Side-chain replacements in a nanobody against a Bdellovibrio toxin

The surface this nanobody covered on its target, a Bdellovibrio toxin, ran from the end of a helix along a largely hydrophobic strand, flanked by acidic side chains and both ends of the toxin chain. All structures and binding effects here were computed, so read them as predictions rather than measurements.

Target sequence: MKRINADKNRKIQRERGHSIEEVVTEGVLLDVRANPKYPKQFVEIYFFKDYVWAVVTAEDPERYITMYKSRKLKKEYGL

Starting nanobody: QVQLVESGGGSVQAGGSLRLSCAASGSGTIDDLFGWYRQAPGKQRELVAAIRDGWRTAYADFVKGRFTISRDNAKNTVYLQMNSLKPEDTAVYYCKAINQDLYIMFISNHYWGQGTQVTVSS

Predicted starting complex, target first:
Amino acid sequence: MKRINADKNRKIQRERGHSIEEVVTEGVLLDVRANPKYPKQFVEIYFFKDYVWAVVTAEDPERYITMYKSRKLKKEYGL
Amino acid sequence: QVQLVESGGGSVQAGGSLRLSCAASGSGTIDDLFGWYRQAPGKQRELVAAIRDGWRTAYADFVKGRFTISRDNAKNTVYLQMNSLKPEDTAVYYCKAINQDLYIMFISNHYWGQGTQVTVSS
Repeated sequence: MKRINADKNRKIQRERGHSIEEVVTEGVLLDVRANPKYPKQFVEIYFFKDYVWAVVTAEDPERYITMYKSRKLKKEYGL
Repeated sequence: QVQLVESGGGSVQAGGSLRLSCAASGSGTIDDLFGWYRQAPGKQRELVAAIRDGWRTAYADFVKGRFTISRDNAKNTVYLQMNSLKPEDTAVYYCKAINQDLYIMFISNHYWGQGTQVTVSS
């Protein structure tokens, strides 16, 4: 599993109601997209608990950066 | 490298059923997440269903309980059972695999099958 900054992870869980660990372990991965602004960053797209989540990751080192729900992606995937 | 081969497409009348199969083979991690997409002429490719761990699933809204995705891990095969087919389901159906270990495998190397045609006449 990729590293997660502990303070960031707690903040996400408080503010969004779920941890990155929950989403990436329990969610259904739909897609992975490169971030054209940050070439070593990627967006993993999950369906979890009736929402579509964007989980931002990086290489070097391998880590989760942040996570957010996306109404735009939910509409895009027709979910 | 993973290779995906779809089968089970064909022509049916509206209200009919088809079962699509997607056999995965190759030297990569082949138990990665699997999904079905479709593309009708002149339209963008769109998600139909995705599956993880053989039981966690996601379905596009248009499916409305008509299709069921399933996976046989022993055969490395993913199925799409399509019931109550409508003319608007006419499309090429593609199987997709995604490697969960994105940092070791090339992320741009999403694996797609060649597609299988489904034609539903009214």

Numbering is sequential along each chain, with no antibody scheme applied. At the start, the binder's framework residue Tyr37 hydrogen-bonded to the backbone of target Leu30, while framework Leu47 and Asp61 met the target's C-terminal end. CDR2 faced target residues 24 to 28, and CDR1 and CDR3 covered the strand beyond. Every replacement below was in the binder, and each candidate was compared with the parent, the best design up to that point.

The first candidate was L33I/T57I. Leu33 in CDR1 had packed on target Leu29, and Thr57 in CDR2 had grazed target Val28 and Phe47. Predicted affinity was lower. Both isoleucines kept those contacts, but binder Lys96 lost its salt bridge to target Asp31, and binder His110 its backbone hydrogen bond to target Val32. The strand may have seated less well, though neither replacement could be singled out.

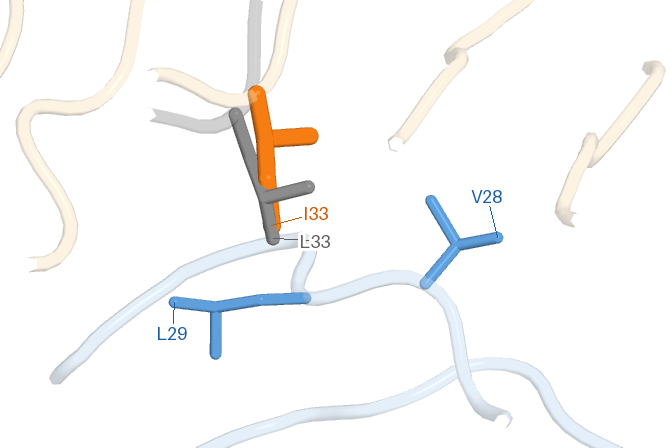
L33I near target Val28 and Leu29, with the old side chain gray, the new one orange and target residues blue. The close-ups each come from a single predicted structure, whose polar contacts are dashed; the text goes by what most predictions agree on, which may be fewer bonds.

Next came R52S/I98N. Arg52 in CDR2 had hydrogen-bonded to the backbone of target Val24 and Gly27 and packed on Thr25 and Val28, while Ile98 in CDR3 had rested on target Leu29 and Asp31. The pair was predicted to be severely damaging. No reliable binding pose emerged, plausibly because two separate footholds were weakened together.

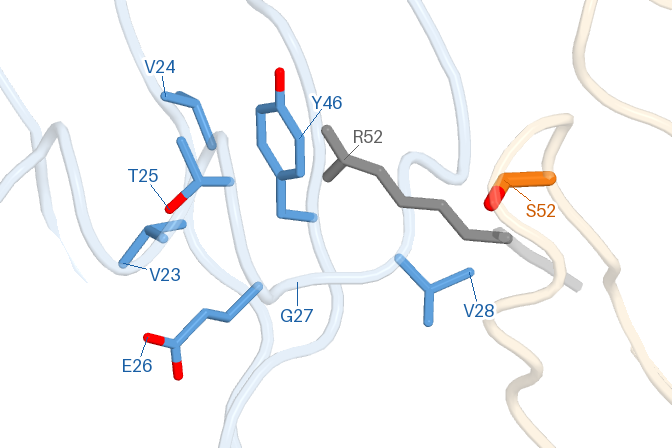
R52S beside target residues Val23 to Val28 and Tyr46.

In L33I/I107M, Leu33 was again taken from its place against target Leu29, along with CDR3 Ile107, which had brushed target Phe42 and Glu59. The predicted effect was negative. Ile33 still met target Leu29, Met107 found no stable partner, and binder Ile98 slipped off Leu29. Branching near the backbone might have suited position 33 poorly, but L33I was never tried alone.

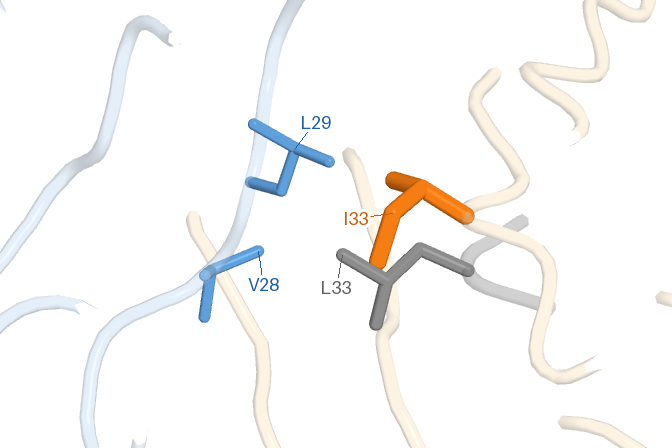
L33I with target Val28 and Leu29.

R56M/Y103I replaced CDR2 Arg56, which had formed a salt bridge with target Glu26 and a hydrogen bond to the Thr25 backbone, and CDR3 Tyr103, which had leaned on target Lys2. Predicted binding was greatly reduced. The complex could not be modelled with confidence, leaving no contacts to show which change mattered more.

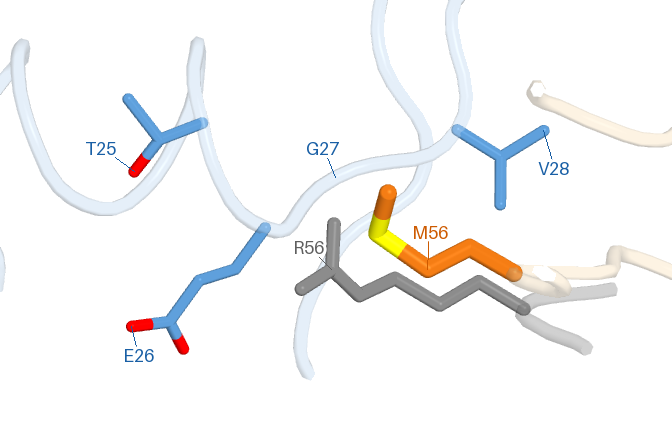
R56M next to target residues Thr25 to Val28.

R52S was then tried by itself, removing the arginine that reached the backbone of target Val24 and Gly27. It was expected to reduce affinity. Serine only skimmed target residues 27 to 29, and binder Arg56 lost its salt bridge. Arginine can donate several hydrogen bonds to the exposed carbonyls at a helix end, and serine was probably too short to substitute.

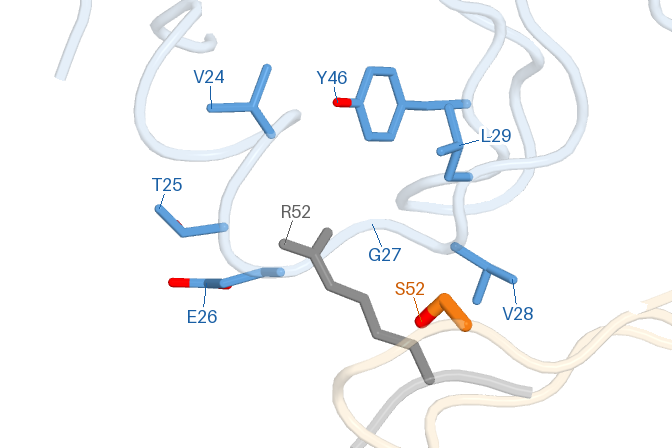
R52S with target residues Val24 to Leu29 and Tyr46.

L33S/H110Q changed Leu33, which had lain against target Leu29, and CDR3 His110, which had packed on target Val32 and hydrogen-bonded to its backbone. Predicted affinity was much higher, and this candidate became the parent. Ser33 kept the packing and added a hydrogen bond to the target Leu29 backbone, while Gln110 preserved both histidine contacts. Binder Lys96 gained a backbone hydrogen bond to target Leu30, and binder Ile98 now packed there too. A small polar residue may have let the strand settle closer, although the credit belonged to the pair.

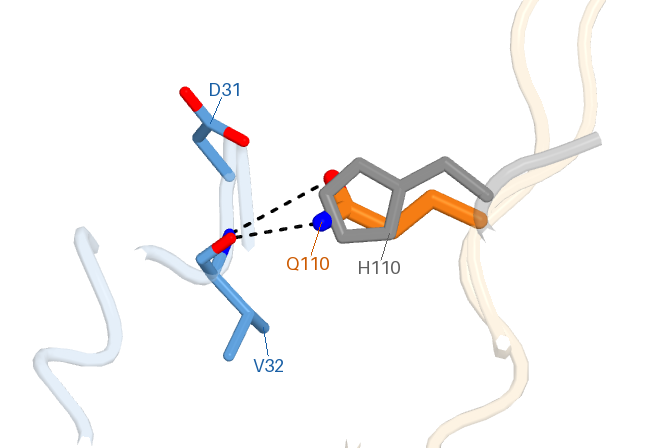
H110Q beside target Asp31 and Val32.

R52L/R56F followed. In the new parent, Arg52 bonded to the backbone of target Val24, Thr25 and Gly27, and Arg56 engaged both the backbone and the charge of target Glu26. The predicted effect was strongly negative. Leu52 made only glancing contacts, and Phe56 simply lay against Glu26. Neither side chain could donate a hydrogen bond, which likely left this polar patch unsatisfied.

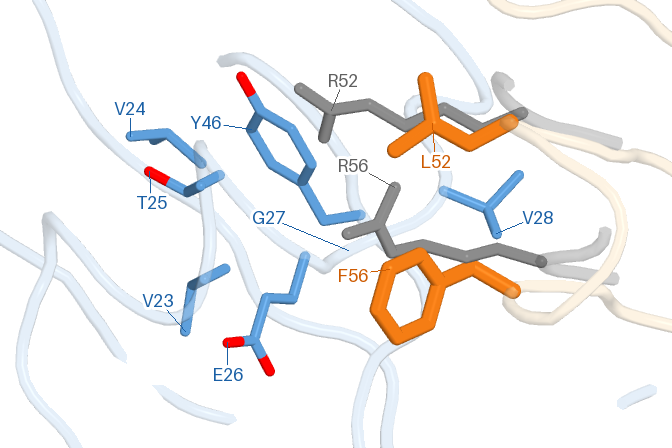
R52L/R56F facing target residues Val23 to Val28 and Tyr46.

F106L altered a CDR3 phenylalanine that had only brushed target Glu59. The replacement was predicted to be advantageous and was carried forward with L33S/H110Q as the parent. Leu106 packed on target Val32 and Glu44. Nearby, binder Leu102 reached target Val24, and binder Tyr103 packed on target Met1 and bonded to its backbone. The smaller side chain apparently fitted against the sheet and let the loop lie differently.

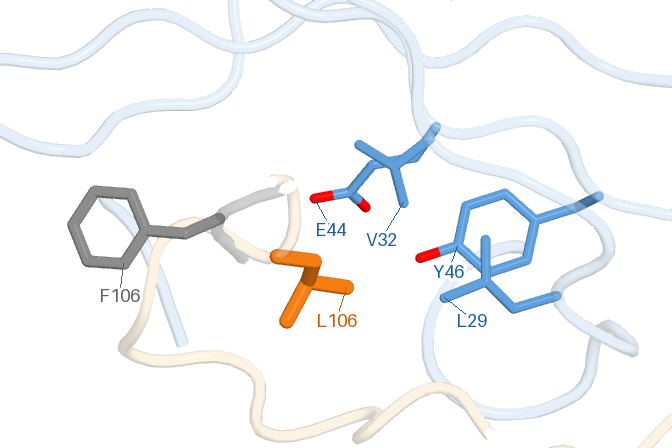
F106L near target Leu29, Val32, Glu44 and Tyr46, with the old binder laid onto the new pose.

R52S/I98N was tried on this parent, where Arg52 held three target backbone groups and Ile98 covered target Leu29, Leu30 and Asp31. Predicted binding was reduced. The binder shifted, with Ser52 touching only target Val28, and Asn98 packing on Leu29 and bonding to the Leu30 backbone. Binder Asp101 also came close to target Glu62, a like charge. New hydrogen bonds from binder Gln100 apparently could not offset these changes.

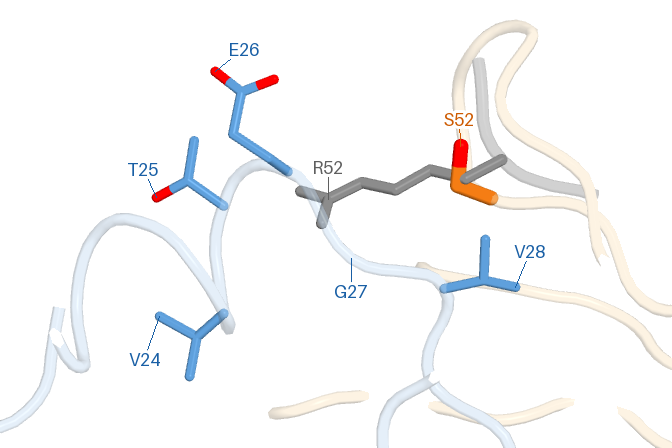
R52S alongside target residues Val24 to Val28.

I98N/I104D combined the same Ile98 replacement with one at CDR3 Ile104, which had shared a backbone hydrogen bond with target Lys2. This was expected to reduce affinity sharply. Asn98 retained only target Leu29, Asp104 sat near target Glu62, and binder Leu102 let go of the target's N-terminus. Lost packing and repulsion between carboxylates probably both contributed.

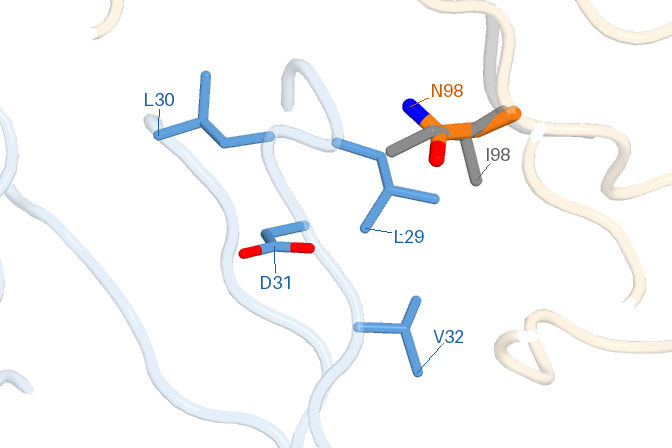
I98N against target residues Leu29 to Val32.

Y103D removed the tyrosine that had packed on target Met1 and bonded to its backbone. Predicted affinity fell. Aspartate made no lasting contact, and binder Leu102 lost target Met1, Lys2 and Val24 while picking up Thr25. A short, charged side chain was presumably a poor stand-in for a ring lying against methionine.

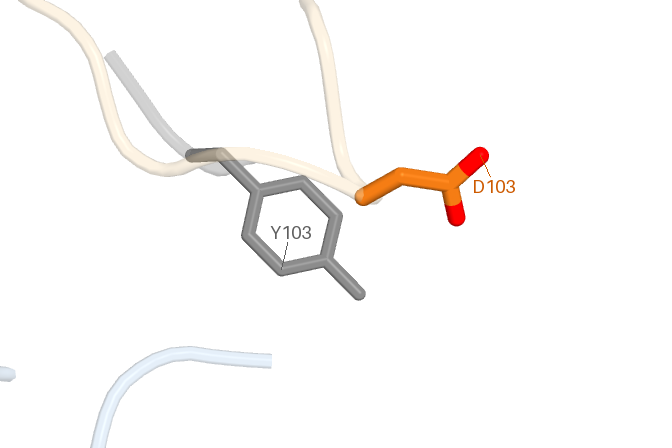
Y103D, with the old binder laid onto the new pose and no target residue close enough to draw.

G54L/S108I changed Gly54 in CDR2 and Ser108 in CDR3, neither of which had touched the target consistently. The combination was predicted to be damaging. Leu54 stayed clear, and Ile108 packed on target Val32 and Glu44, but binder Gln100 lost target Leu29 and binder Leu102 lost Met1 and Lys2. Ile108 may have competed for the patch that binder Leu106 used, and losing glycine could also have strained CDR2.

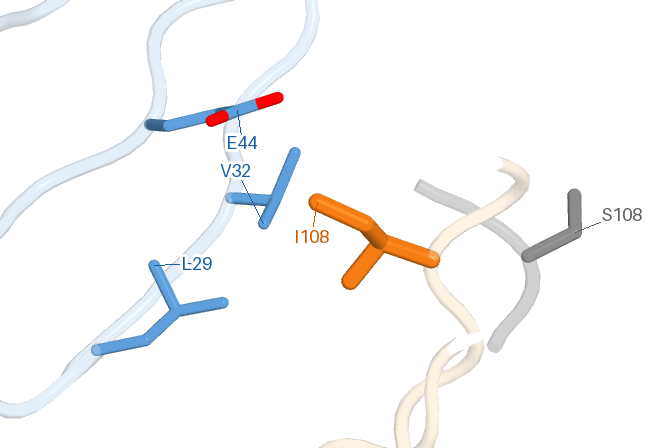
S108I near target Leu29, Val32 and Glu44, with the old binder laid onto the new pose.

N109Y replaced another CDR3 residue without a regular target partner. The predicted effect was negative. Tyr109 made no steady contact either, yet binder residues 102 to 104 lost contacts with target Met1 and Lys2. That suggested an indirect change in loop shape, for which the contacts offered no clear cause.

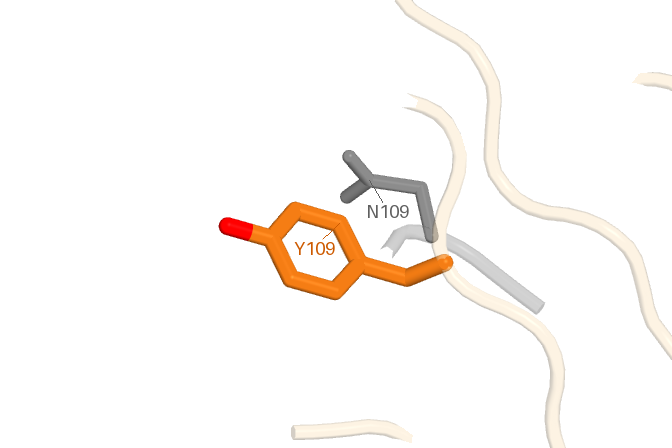
N109Y, with no target residue near enough to be drawn.

I107K targeted a CDR3 isoleucine that, in this parent, packed on target Val32, Arg33 and Phe42. Predicted binding was reduced. Lys107 did not settle on the target, and binder Leu102 again lost Met1, Lys2 and Val24. A positive charge was probably ill suited to a hydrophobic patch bordered by arginine.

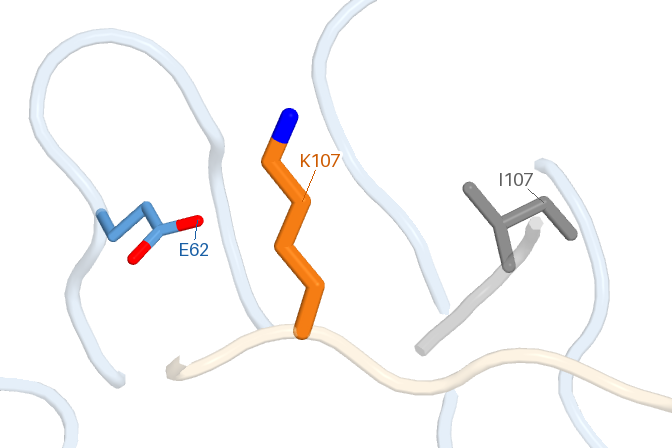
I107K and target Glu62, with the old binder laid onto the new pose.

R52S alone was revisited on this parent, taking away the bonds to the backbone of target Val24, Thr25 and Gly27. Predicted affinity was lower. Serine kept only target Val28, the pose moved, and binder Arg56, Lys96 and Ile98 each lost a contact. The spread of these losses suggested that Arg52 helped position the whole nanobody.

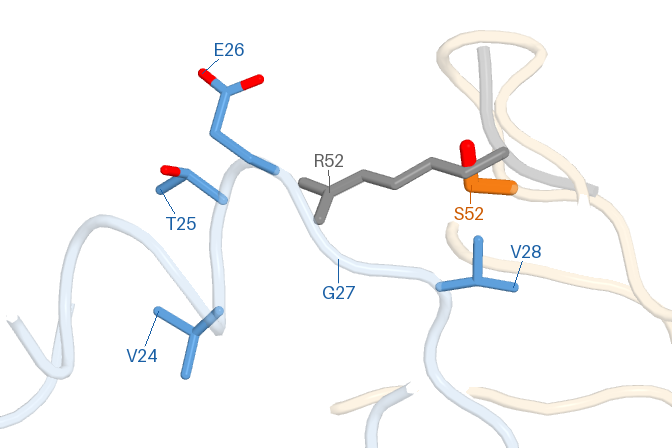
R52S opposite target residues Val24 to Val28.

R56N/K96R changed two basic residues: Arg56, paired with target Glu26, and CDR3 Lys96, paired with target Asp31 and bonded to the Leu30 backbone. The candidate was expected to reduce affinity. Asn56 merely grazed target Glu26 and Val28. Arg96 kept both lysine interactions, but binder Ser33 and Gln110 lost their hydrogen bonds to the strand. The bulkier arginine may have crowded it, though the two replacements were not separated.

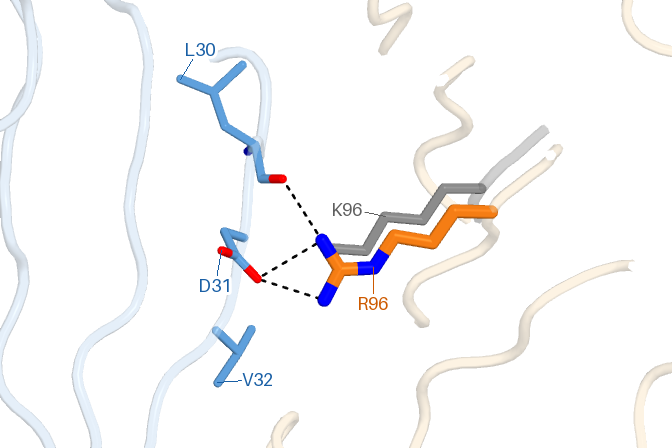
K96R with target Leu30, Asp31 and Val32.

In I51M/Q100L, CDR2 Ile51 had lightly touched target Val28, and CDR3 Gln100 had packed on target Leu29. Together the replacements were predicted to be damaging. Each new side chain kept its predecessor's contact, while binder Leu102 lost target Met1, Lys2 and Val24. The extra hydrophobicity brought no new partner, and why the loop loosened was unclear.

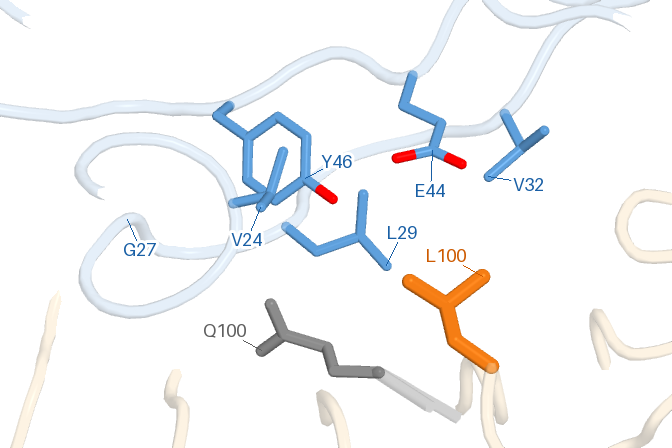
Q100L among target Val24, Gly27, Leu29, Val32, Glu44 and Tyr46.

R56Q removed the arginine that had packed on target Glu26, bonded to its backbone and formed the salt bridge. It was predicted to be tolerated, with essentially no change, and the parent stayed. Gln56 made only faint contact with target Glu26 and Val28, and binder Ser33 lost its hydrogen bond. The salt bridge therefore seemed to add little, and its loss alone was unlikely to explain the earlier paired results.

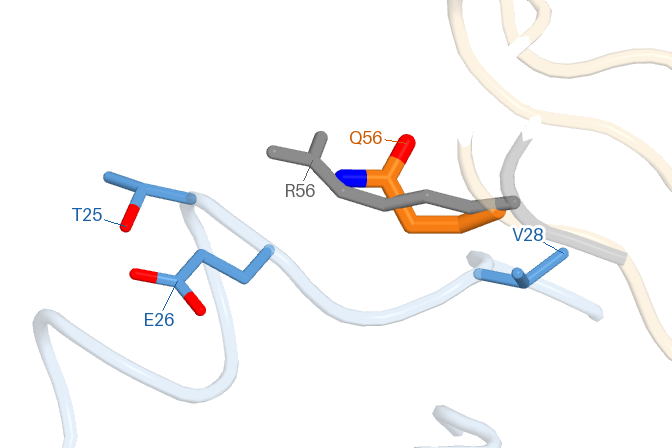
R56Q beside target Thr25, Glu26 and Val28.

The best design overall was L33S/F106L/H110Q, with a confidently modelled interface and much higher predicted affinity than the start.

Final nanobody: QVQLVESGGGSVQAGGSLRLSCAASGSGTIDDSFGWYRQAPGKQRELVAAIRDGWRTAYADFVKGRFTISRDNAKNTVYLQMNSLKPEDTAVYYCKAINQDLYIMLISNQYWGQGTQVTVSS

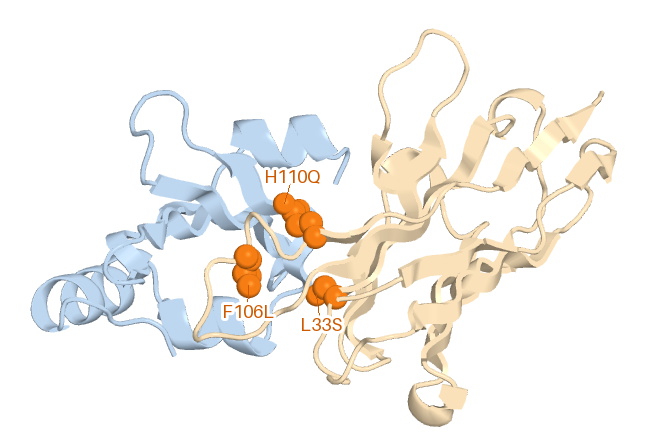
The final complex, with the target pale blue, the binder pale orange and side chains differing from the start as orange spheres.

For this target, the predictions favored a binder that satisfied exposed backbone groups. Binder Arg52 did so at the helix end, and every candidate lacking it had lower predicted affinity. Along target Leu29 to Val32, the favored set was a small hydroxyl at binder position 33, Tyr37, Gln110, and Lys96 paired with target Asp31, with hydrophobic Ile98 packed alongside. Position 56 could give up its charge for glutamine. Framework Leu47, Ala58 and Asp61 also met the target but were never varied.

In CDR3, the predictions favored aliphatic Leu106 and Ile107 on the patch around target Val32, Met105 across target Phe42 and its neighbors, and Leu102, Tyr103 and Ile104 holding the target's N-terminus. They argued against aspartate at 103, lysine at 107 and, from paired changes only, asparagine at 98, aspartate at 104 near target Glu62, and hydrophobic side chains at both 52 and 56. Added bulk at 108 or 109 also looked best avoided, since those candidates lost contacts at the target's N-terminus.